# Designing a nanobody against a DUF3224 domain-containing protein

The target is a DUF3224 domain-containing protein from Pseudomonadota, or possibly one domain of it: MQNTATGTFDVKLTPIGSDDGPIGGMSIDKTFRGDLQGTSAGQMLAFRSGVEGSAGYVAMERVTATLGGKQGSFILQHSGLMDKGTPSLTVVVVPDSASDGLTGLTGTMTIDALQDRHDYVFRYKL

The starting binder is a 125-residue nanobody: EVQLLESGGGEVQPGGSLRLSCAASGFTVSGAFLSWYRQAPGKQREWVSTIIFFGLKDYAESVKGRFTISRDNAKNTLYLQMSSLRAEDTAVYYCAKAKPGSGFNFENPSNVEYWGQGTLVTVKP

Structure prediction before any mutation:
């Protein structure tokens, strides 16, 4: 019933507009490789406190990809916190956001961003 | 005290590769906003790349696709992997740490609180 897809992605951030406030906006573009093959585009809001290593972000991104031989799109929602350098991250498929061959997709993604690589493990039901 | 110590510079032929390292002490790299800047002879210091929390990265257009910023939290070290080097990449390269609470305008050097002393990269003609 539950499936696992693994792989890596590259990510590029681009600031959106002028950043004269404490909350920054950025666009996100990713390329996924491995069991999930495709791209995504999305947006991120982030805040960085005056305490070193303490910050948070939220993001939404539309993934357009092939997964398990099926093609479609879906939305991932991110909630990330860094507490004095210690990360916690939740990434989930937004309910009923998937289309085409991926209609009905649910799942969660874990991301390991150590070194120069972003490794994902996507646990999903289709 | 915070220190940033760059190494790995040197001479290289066009098309070649180098990996720069920046050993950090006095703070933990995993939560910091860390950047590389460079300064060519007779020019202003320019932003090259920034890495922030969760390994998110951005690059100057002139190096995109050729340079990769990364860090190793266990070694408390920032890296810049440079490939397809060109004569215009010749510069002193600086590691930089942004102030806690600084904004997300990565190109603005006024957000930097600590600079390394630099390492020279020379791309031969």
């Amino acid at each position: 019933m539950q499936n696992t897809a693994t792989g890596t992605f590259d990510v590029k951030l681009t600031p959106i507009g002028s950043d004269d406030g404490p909350i920054g906006g950025m666009s996100i573009d990713k390329t996924f490789r491995g069991d999930l093959q495709g791209t995504s585009a999305g947006q991120m809001l982030a805040f960085r406190s005056g305490v070193e290593g303490s910050a948070g972000y939220v993001a939404m991104e539309r993934v357009t990809a092939t997964l398990g031989g099926k093609q479609g799109s879906f939305i991932l929602q991110h909630s990330g916190l860094m507490d004095k350098g210690t990360p916690s991250l939740t990434v989930v498929v937004v309910p009923d956001s998937a289309s085409d061959g991926l209609t009905g997709l649910t799942g969660t993604m874990t991301i390991d961003a150590l070194q120069d690589r972003h490794d994902y493990v996507f646990r999903y039901k289709l | 005290e915070v220190q940033l110590l760059e190494s790995g510079g040197g001479e290289v032929q066009p098309g070649g590769s180098l990996r720069l390292s920046c050993a950090a002490s006095g703070f933990t790299v995993s939560g910091a906003f860390l950047s590389w800047y460079r300064q060519a002879p007779g020019k202003q210091r320019e932003w090259v790349s920034t890495i922030i929390f969760f390994g998110l990265k951005d690059y100057a257009e002139s190096v995109k696709g050729r340079f990769t910023i990364s860090r190793d939290n266990a070694k408390n070290t920032l890296y810049l992997q440079m490939s397809s080097l060109r004569a215009e990449d010749t510069a002193v390269y600086y590691c930089a740490k942004a102030k806690p609470g600084s904004g997300f305008n990565f190109e603005n050097p006024s957000n930097v609180e600590y600079w390394g002393q630099g390492t020279l990269v020379t791309v031969k003609p």

Residues are numbered sequentially along each chain, without an antibody numbering scheme. All structures and binding outcomes here are computed predictions, not measurements.

The site is a set of target strands bordered by loops. The binder's CDR2 covers a largely hydrophobic patch that includes target Leu13, Met44 and Tyr57. CDR3 reaches from target Met26 and Ala46 to the charged Arg48 and Glu52. Each mutant is built from, and compared with, the best design so far, called the incumbent. Mutations are always in the binder.

## Gly103 to Phe

Gly103, in CDR3, has no steady contact with the target. With Phe here, predicted affinity declines from that of the incumbent, which stays.

The new ring rests on target Gly24, Met26 and Ala46, while three CDR2 contacts disappear. Binder Phe104 already uses that surface, so a second ring may crowd it and disturb the fit.

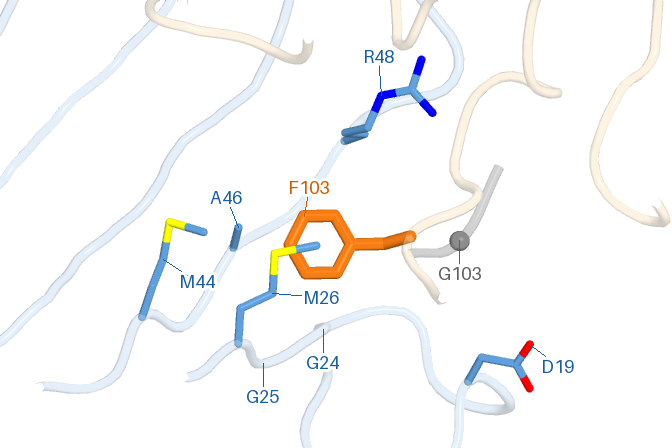
Gly103 to Phe near target Gly24, Met26 and Ala46, with the old residue gray, the new one orange and target residues blue. Here and below, any dashes link polar atoms that lie close in one sampled model; the discussion ignores those that don't recur across predictions.

## Phe54 to His and Pro100 to Glu

In CDR2, Phe54 lies against target Tyr57, Gly80, Leu81 and Pro87, and its backbone hydrogen-bonds to His118. In CDR3, Pro100 touches target Gly50 and Glu52. Set against the incumbent, this mutant is predicted to be a far weaker binder.

No reliable pose emerges, so contacts cannot explain the result. His is more polar than Phe, and Glu could repel target Glu52, so either might contribute.

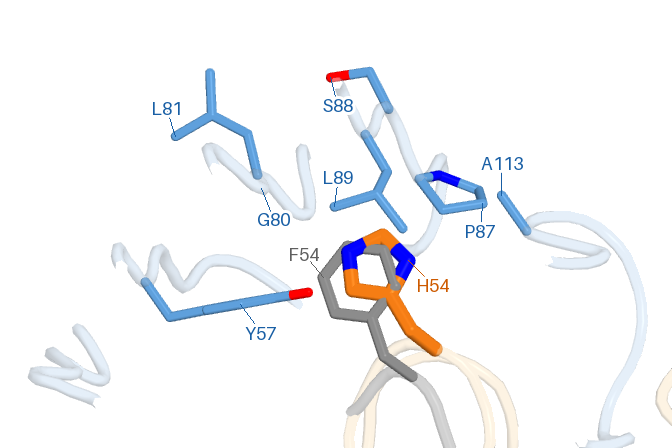
Phe54 to His, with target Tyr57, Gly80, Leu81 and Pro87.

## Gly55 to Asn and Ala98 to Ser

Gly55, in CDR2, makes a backbone hydrogen bond to target His118, while Ala98, in CDR3, only grazes target Arg48. For this binder, the pair is predicted to help binding, and the mutant becomes the incumbent.

Asn55 hydrogen-bonds to the backbone of target Ala113 and Gln115, and Ser98 bonds to target Arg48. Both small polar side chains seem to reach nearby partners without adding much bulk, though their contributions cannot be separated.

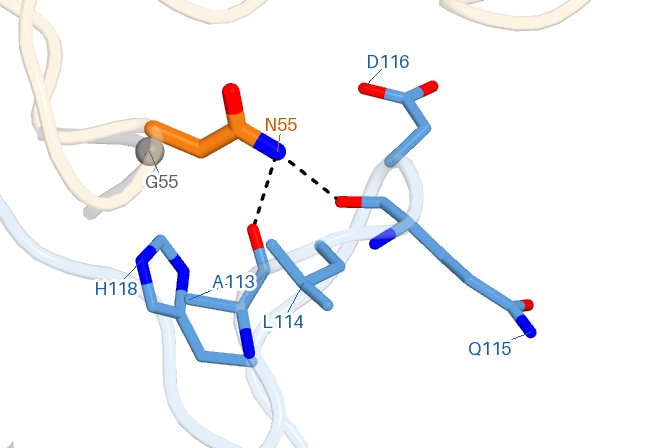
Gly55 to Asn beside target Ala113, Gln115 and His118.

## Phe104 to Asn

Phe104, in CDR3, covers target Gly24, Met26, Ala46, Phe47 and Arg48. The modeled complex suggests that Asn greatly loosens binding relative to the incumbent.

Of those partners Asn104 keeps only Gly24, adding a backbone hydrogen bond to target Asp19. A small amide apparently cannot replace the broad nonpolar contact of the ring.

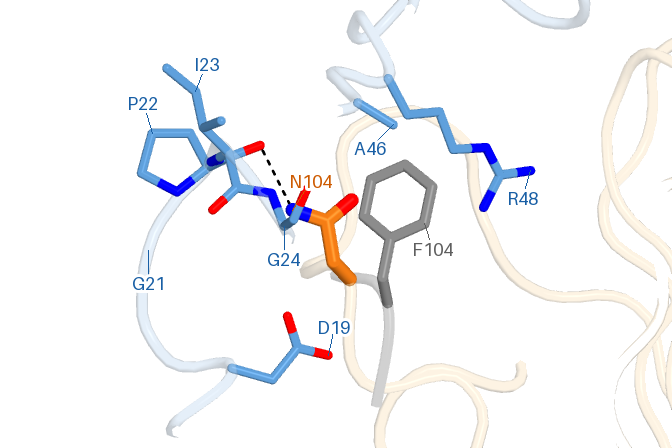
Phe104 to Asn, with target Asp19, Gly24, Ala46 and Arg48.

## Ser102 to Gly and Gly103 to Phe

In CDR3, Ser102 hydrogen-bonds to target Arg48, and Gly103 now brushes target Gly21. The mutant is expected to bind much worse than the incumbent.

Gly102 loses the hydrogen bond, and Phe103 settles on target Asp19 and Gly21. Both mutants containing Phe103 fare poorly, suggesting that the loop needs glycine's small size or flexibility, although the missing hydroxyl may also matter here.

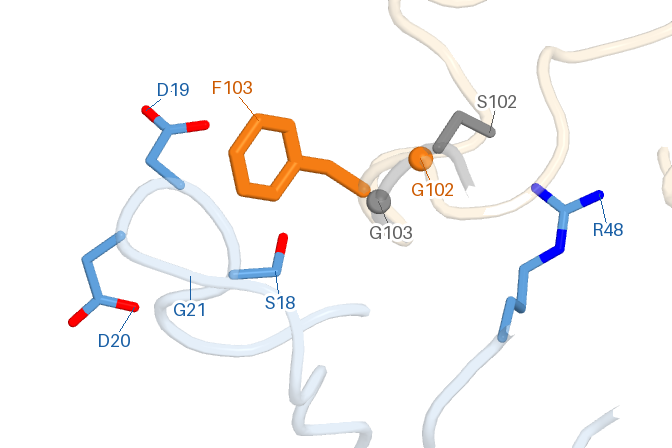
Ser102 to Gly and Gly103 to Phe near target Asp19, Gly21 and Arg48.

## Phe53 to Ile and Asn55 to Tyr

In CDR2, Phe53 contacts target Met44, Ala55 and Tyr57, while Asn55 bonds to the backbone of target Ala113 and Gln115. Predicted affinity falls steeply from the incumbent's.

Ile53 retains only target Tyr57. Tyr55 finds many partners, including target Phe9, Leu89 and Ile111, and hydrogen-bonds to target Tyr57 and His78. Its bulk may displace its neighbors, since binder Leu56 leaves target Val11. New contacts alone do not ensure a better design.

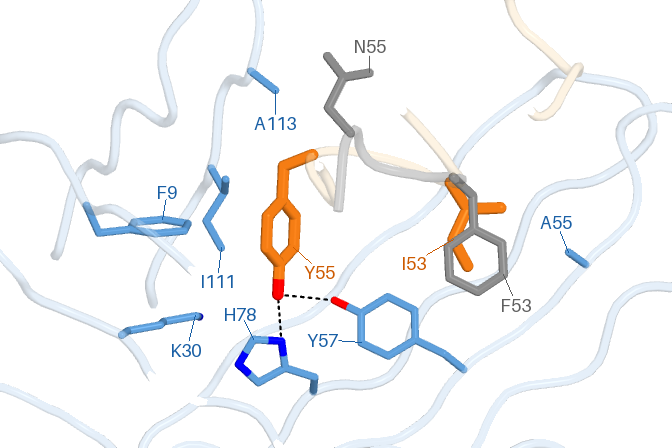
Phe53 to Ile and Asn55 to Tyr among target Phe9, Ala55, Tyr57, His78 and Ile111.

## Gly101 to His and Phe104 to Met

Gly101, in CDR3, pairs backbone to backbone with target Ser49, and Phe104 covers the patch around target Met26 and Ala46. Compared with the incumbent, the mutant is modeled as a much weaker binder.

His101 trades that pairing for a bond to the backbone of target Gly50. Met104 keeps most of the ring's partners but misses target Phe47. The cost could lie in altered loop geometry, the loss of a flat aromatic face, or both.

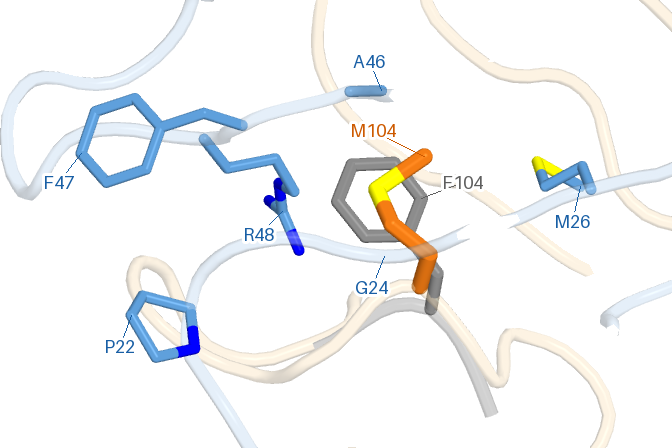
Phe104 to Met, with target Gly24, Met26, Ala46, Phe47 and Arg48.

## Asn55 to Met and Pro100 to Tyr

Asn55 bonds to the target backbone at Ala113 and Gln115, and Pro100 rests on target Gly50 and Glu52. In this binder, the two mutations are predicted to hinder binding severely.

Met55 touches the same loop, but its side chain cannot donate hydrogen bonds. Tyr100 gains a bond to target Glu52, while binder Ser98 and Gly101 lose theirs to target Arg48 and Ser49. Proline's rigidity may help hold CDR3 in register.

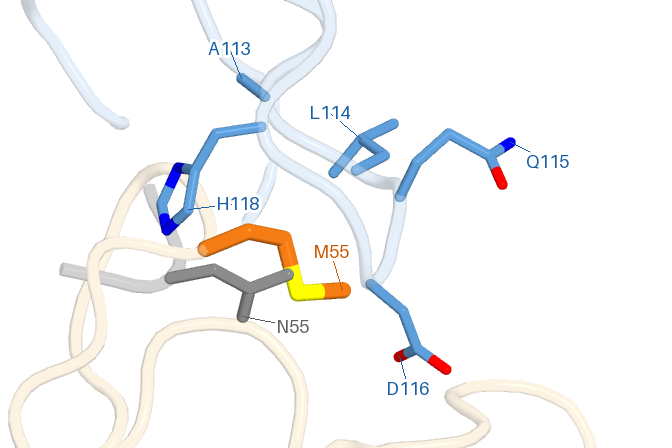
Asn55 to Met beside target Ala113, Leu114 and Gln115.

## Phe53 to Met and Gly101 to Tyr

Phe53 sits against target Met44, Ala55 and Tyr57, and Gly101 pairs with target Ser49. The modeled complex points to far looser binding than the incumbent's.

Met53, like Ile before it, holds only target Tyr57. Tyr101 lies on target Phe47, Ser49 and Gly50 but, like His, gives up the backbone pairing. These repeated losses suggest a preference for Phe53 and Gly101, though neither is changed alone.

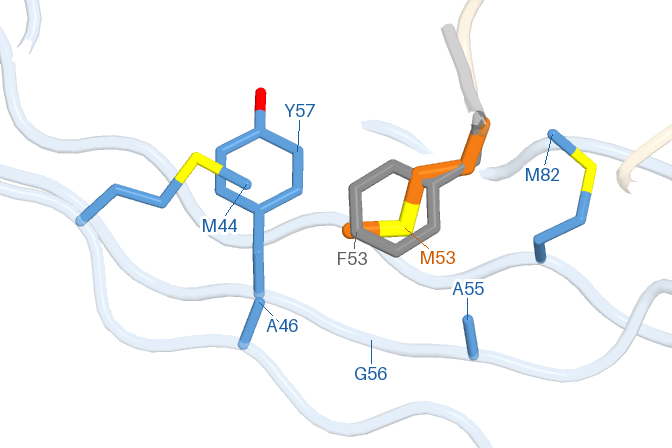
Phe53 to Met, with target Met44, Ala55 and Tyr57.

## Phe54 to Gln and Asn55 to His

Phe54 nestles among target Tyr57, Gly80, Leu81 and Pro87, while Asn55 bonds to target Ala113 and Gln115. By prediction, this mutant binds worse than the incumbent.

The pose shifts, leaving Gln54 on target Pro87 and His55 on target Ile111. Binder Leu56 comes away from target Val11 and Leu13, so the original pair probably helps seat CDR2 as a whole.

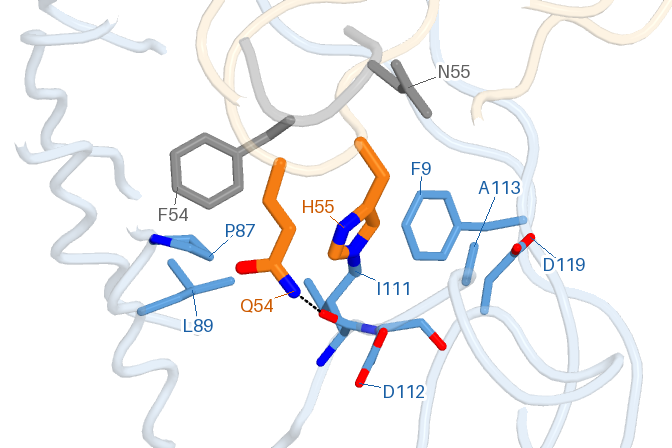
Phe54 to Gln and Asn55 to His near target Pro87, Ile111 and Ala113.

## Ser98 to Ala and Pro100 to Ser

Ser98 hydrogen-bonds to target Arg48, and Pro100 meets target Gly50 and Glu52. Computed affinity shows a decline from the incumbent.

Ala98 has no hydroxyl to make that bond. Ser100 still touches target Gly50 and now bonds to Glu52, which apparently does not offset the lost hydroxyl, the lost proline ring, or both.

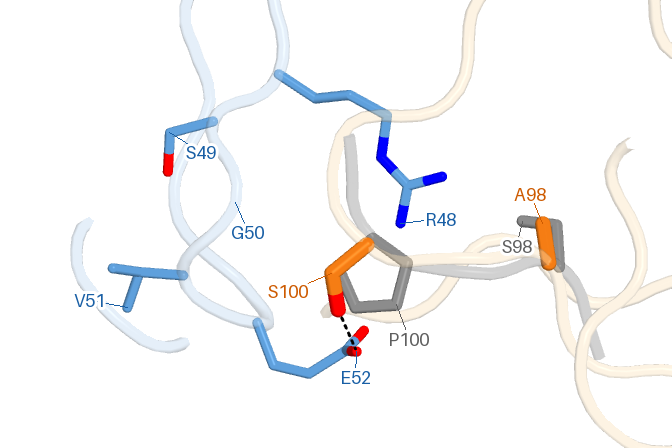
Ser98 to Ala and Pro100 to Ser, with target Arg48, Gly50 and Glu52.

## Asp58 to Val

Asp58, in CDR2, makes only glancing contact with target Leu13 and Pro15. Set against the incumbent, the Val mutant is predicted to be a stronger binder and takes its place.

Val58 contacts target Leu13, Thr14, Pro15 and Met26. Binder Tyr59 gains a backbone pairing with target Leu13, and framework Trp47 reaches target Pro15. A carboxylate is costly to bury on such a nonpolar surface, whereas valine likely suits both the surface and the strand conformation.

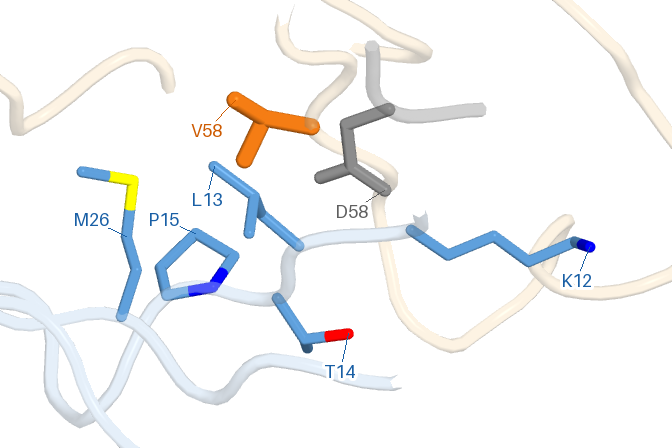
Asp58 to Val against target Leu13, Thr14, Pro15 and Met26.

## Lys57 to Thr and Ser98 to Asp

Lys57, in CDR2, pairs with the backbone of target Leu13 and forms a salt bridge with target Asp116. Ser98 bonds to target Arg48. For this binder, the mutations are expected to hinder binding.

All three interactions disappear. Asp98 scarcely reaches target Arg48, so opposite charges evidently need suitable geometry to form a salt bridge. Either mutation could account for the decline.

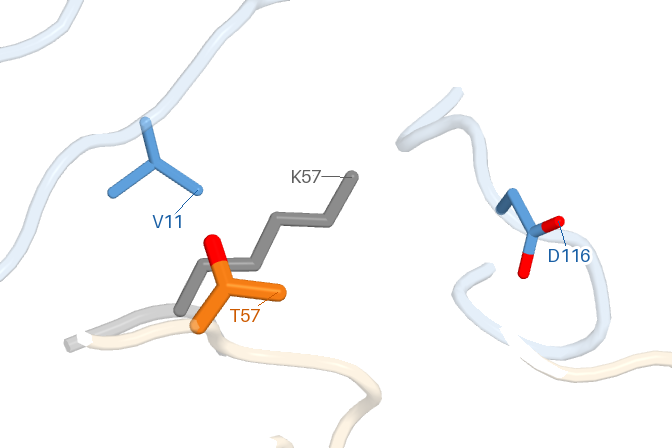
Lys57 to Thr, with target Val11 and Asp116.

## Asn105 to Gly

Asn105, in CDR3, hydrogen-bonds to target Asp20 and the backbone of target Ser18. The modeled complex suggests that Gly loosens binding relative to the incumbent.

Gly105 merely skims target Asp19. With no other contacts changing, the amide's interactions with this loop are the likely loss.

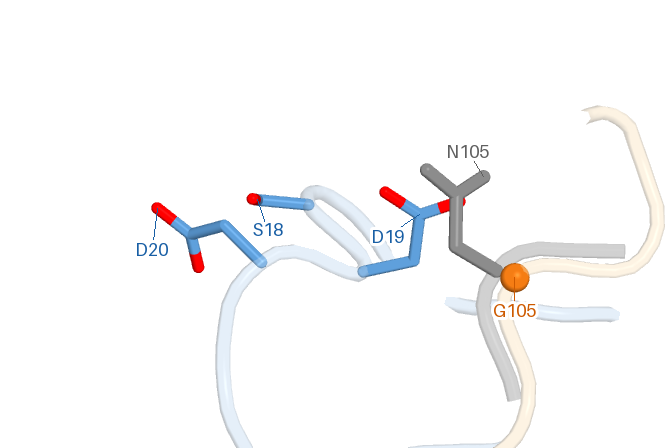
Asn105 to Gly beside target Ser18, Asp19 and Asp20.

## Asn55 to Gly and Asn105 to Lys

Asn55 now bonds to the backbone of target Ala113, and Asn105 to target Ser18 and Asp20. The mutant is expected to bind worse than the incumbent.

Gly55 makes little contact. Lys105 forms a salt bridge with target Asp20 but loses the bond to Ser18, and binder Tyr59 no longer pairs with target Leu13. The new charge pair seems insufficient to replace the two amides.

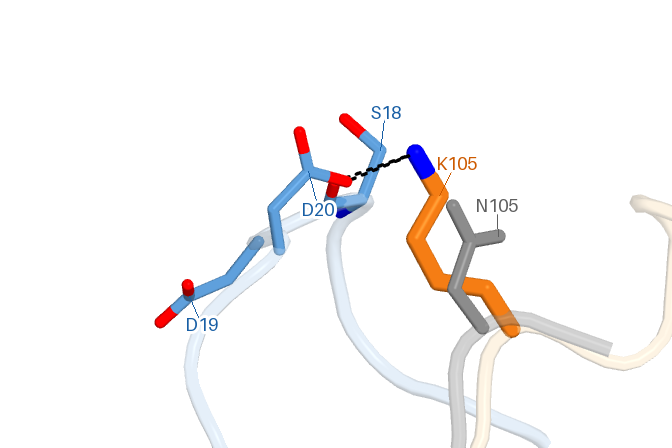
Asn105 to Lys, with target Ser18, Asp19 and Asp20.

## Gly31 to Arg and Lys57 to His

Gly31, in CDR1, lightly touches target Glu52 and Gly53. Lys57 has its backbone pairing with target Leu13 and its salt bridge with Asp116. Predicted affinity improves on the incumbent's, and both mutations are kept.

Arg31 lies along target Glu52, Gly53 and Lys84 and bonds to the Lys84 backbone. His57, unlike Thr, preserves the pairing with target Leu13 and hydrogen-bonds to target Asp116, as does the backbone of binder Arg71. Together the mutations plausibly widen the interface while keeping CDR2 seated.

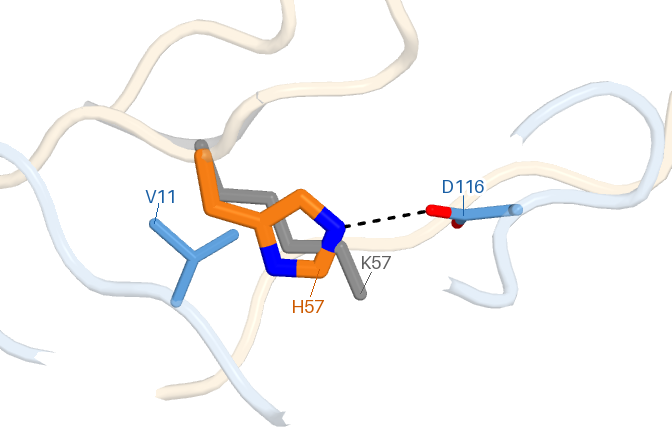
Lys57 to His near target Val11 and Asp116.

## What the target wants from a binder

The best design carries Gly31 to Arg, Gly55 to Asn, Lys57 to His, Asp58 to Val and Ala98 to Ser. It is predicted to bind far better than the start, with a confidently modeled interface.

Its sequence is: EVQLLESGGGEVQPGGSLRLSCAASGFTVSRAFLSWYRQAPGKQREWVSTIIFFNLHVYAESVKGRFTISRDNAKNTLYLQMSSLRAEDTAVYYCAKSKPGSGFNFENPSNVEYWGQGTLVTVKP

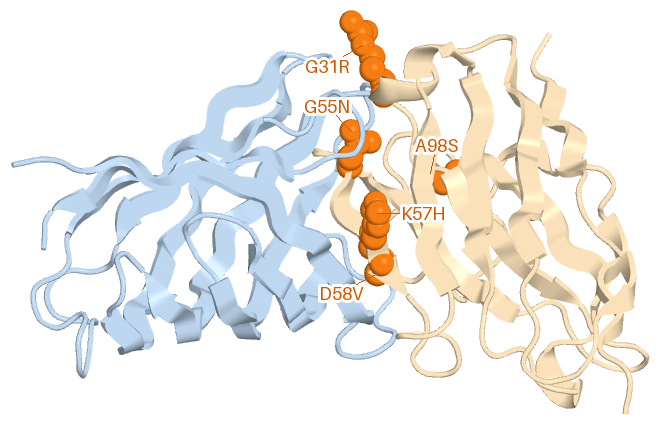
The final complex, with the target pale blue, the binder pale orange and side chains that differ from the start as orange spheres.

The predictions favor a hydrophobic center. Binder Phe53 and Phe54 lie around target Tyr57, binder Leu56 and Val58 over target Leu13, and binder Phe104 over target Met26 and Ala46. Single mutations support Val58 and Phe104 directly, while the case for Phe53 and Phe54 rests on paired changes.

Around that center, they favor well-placed hydrogen bonds. Binder positions 57 and 59 pair with the backbone of target Leu13, and Gly101 with target Ser49. Short polar side chains suit the rim: Asn55 toward target Ala113, Ser98 and Ser102 toward target Arg48, and Asn105 toward target Ser18 and Asp20. Binder Arg31 and His57 are favored as a pair.

The predictions argue against replacing the interface phenylalanines with polar or nonaromatic residues, adding bulk at binder positions 55, 101 or 103, and giving up Pro100, though most of this evidence comes from double mutants. Extra contacts often fail to help when the existing packing and backbone pairing are lost along the way.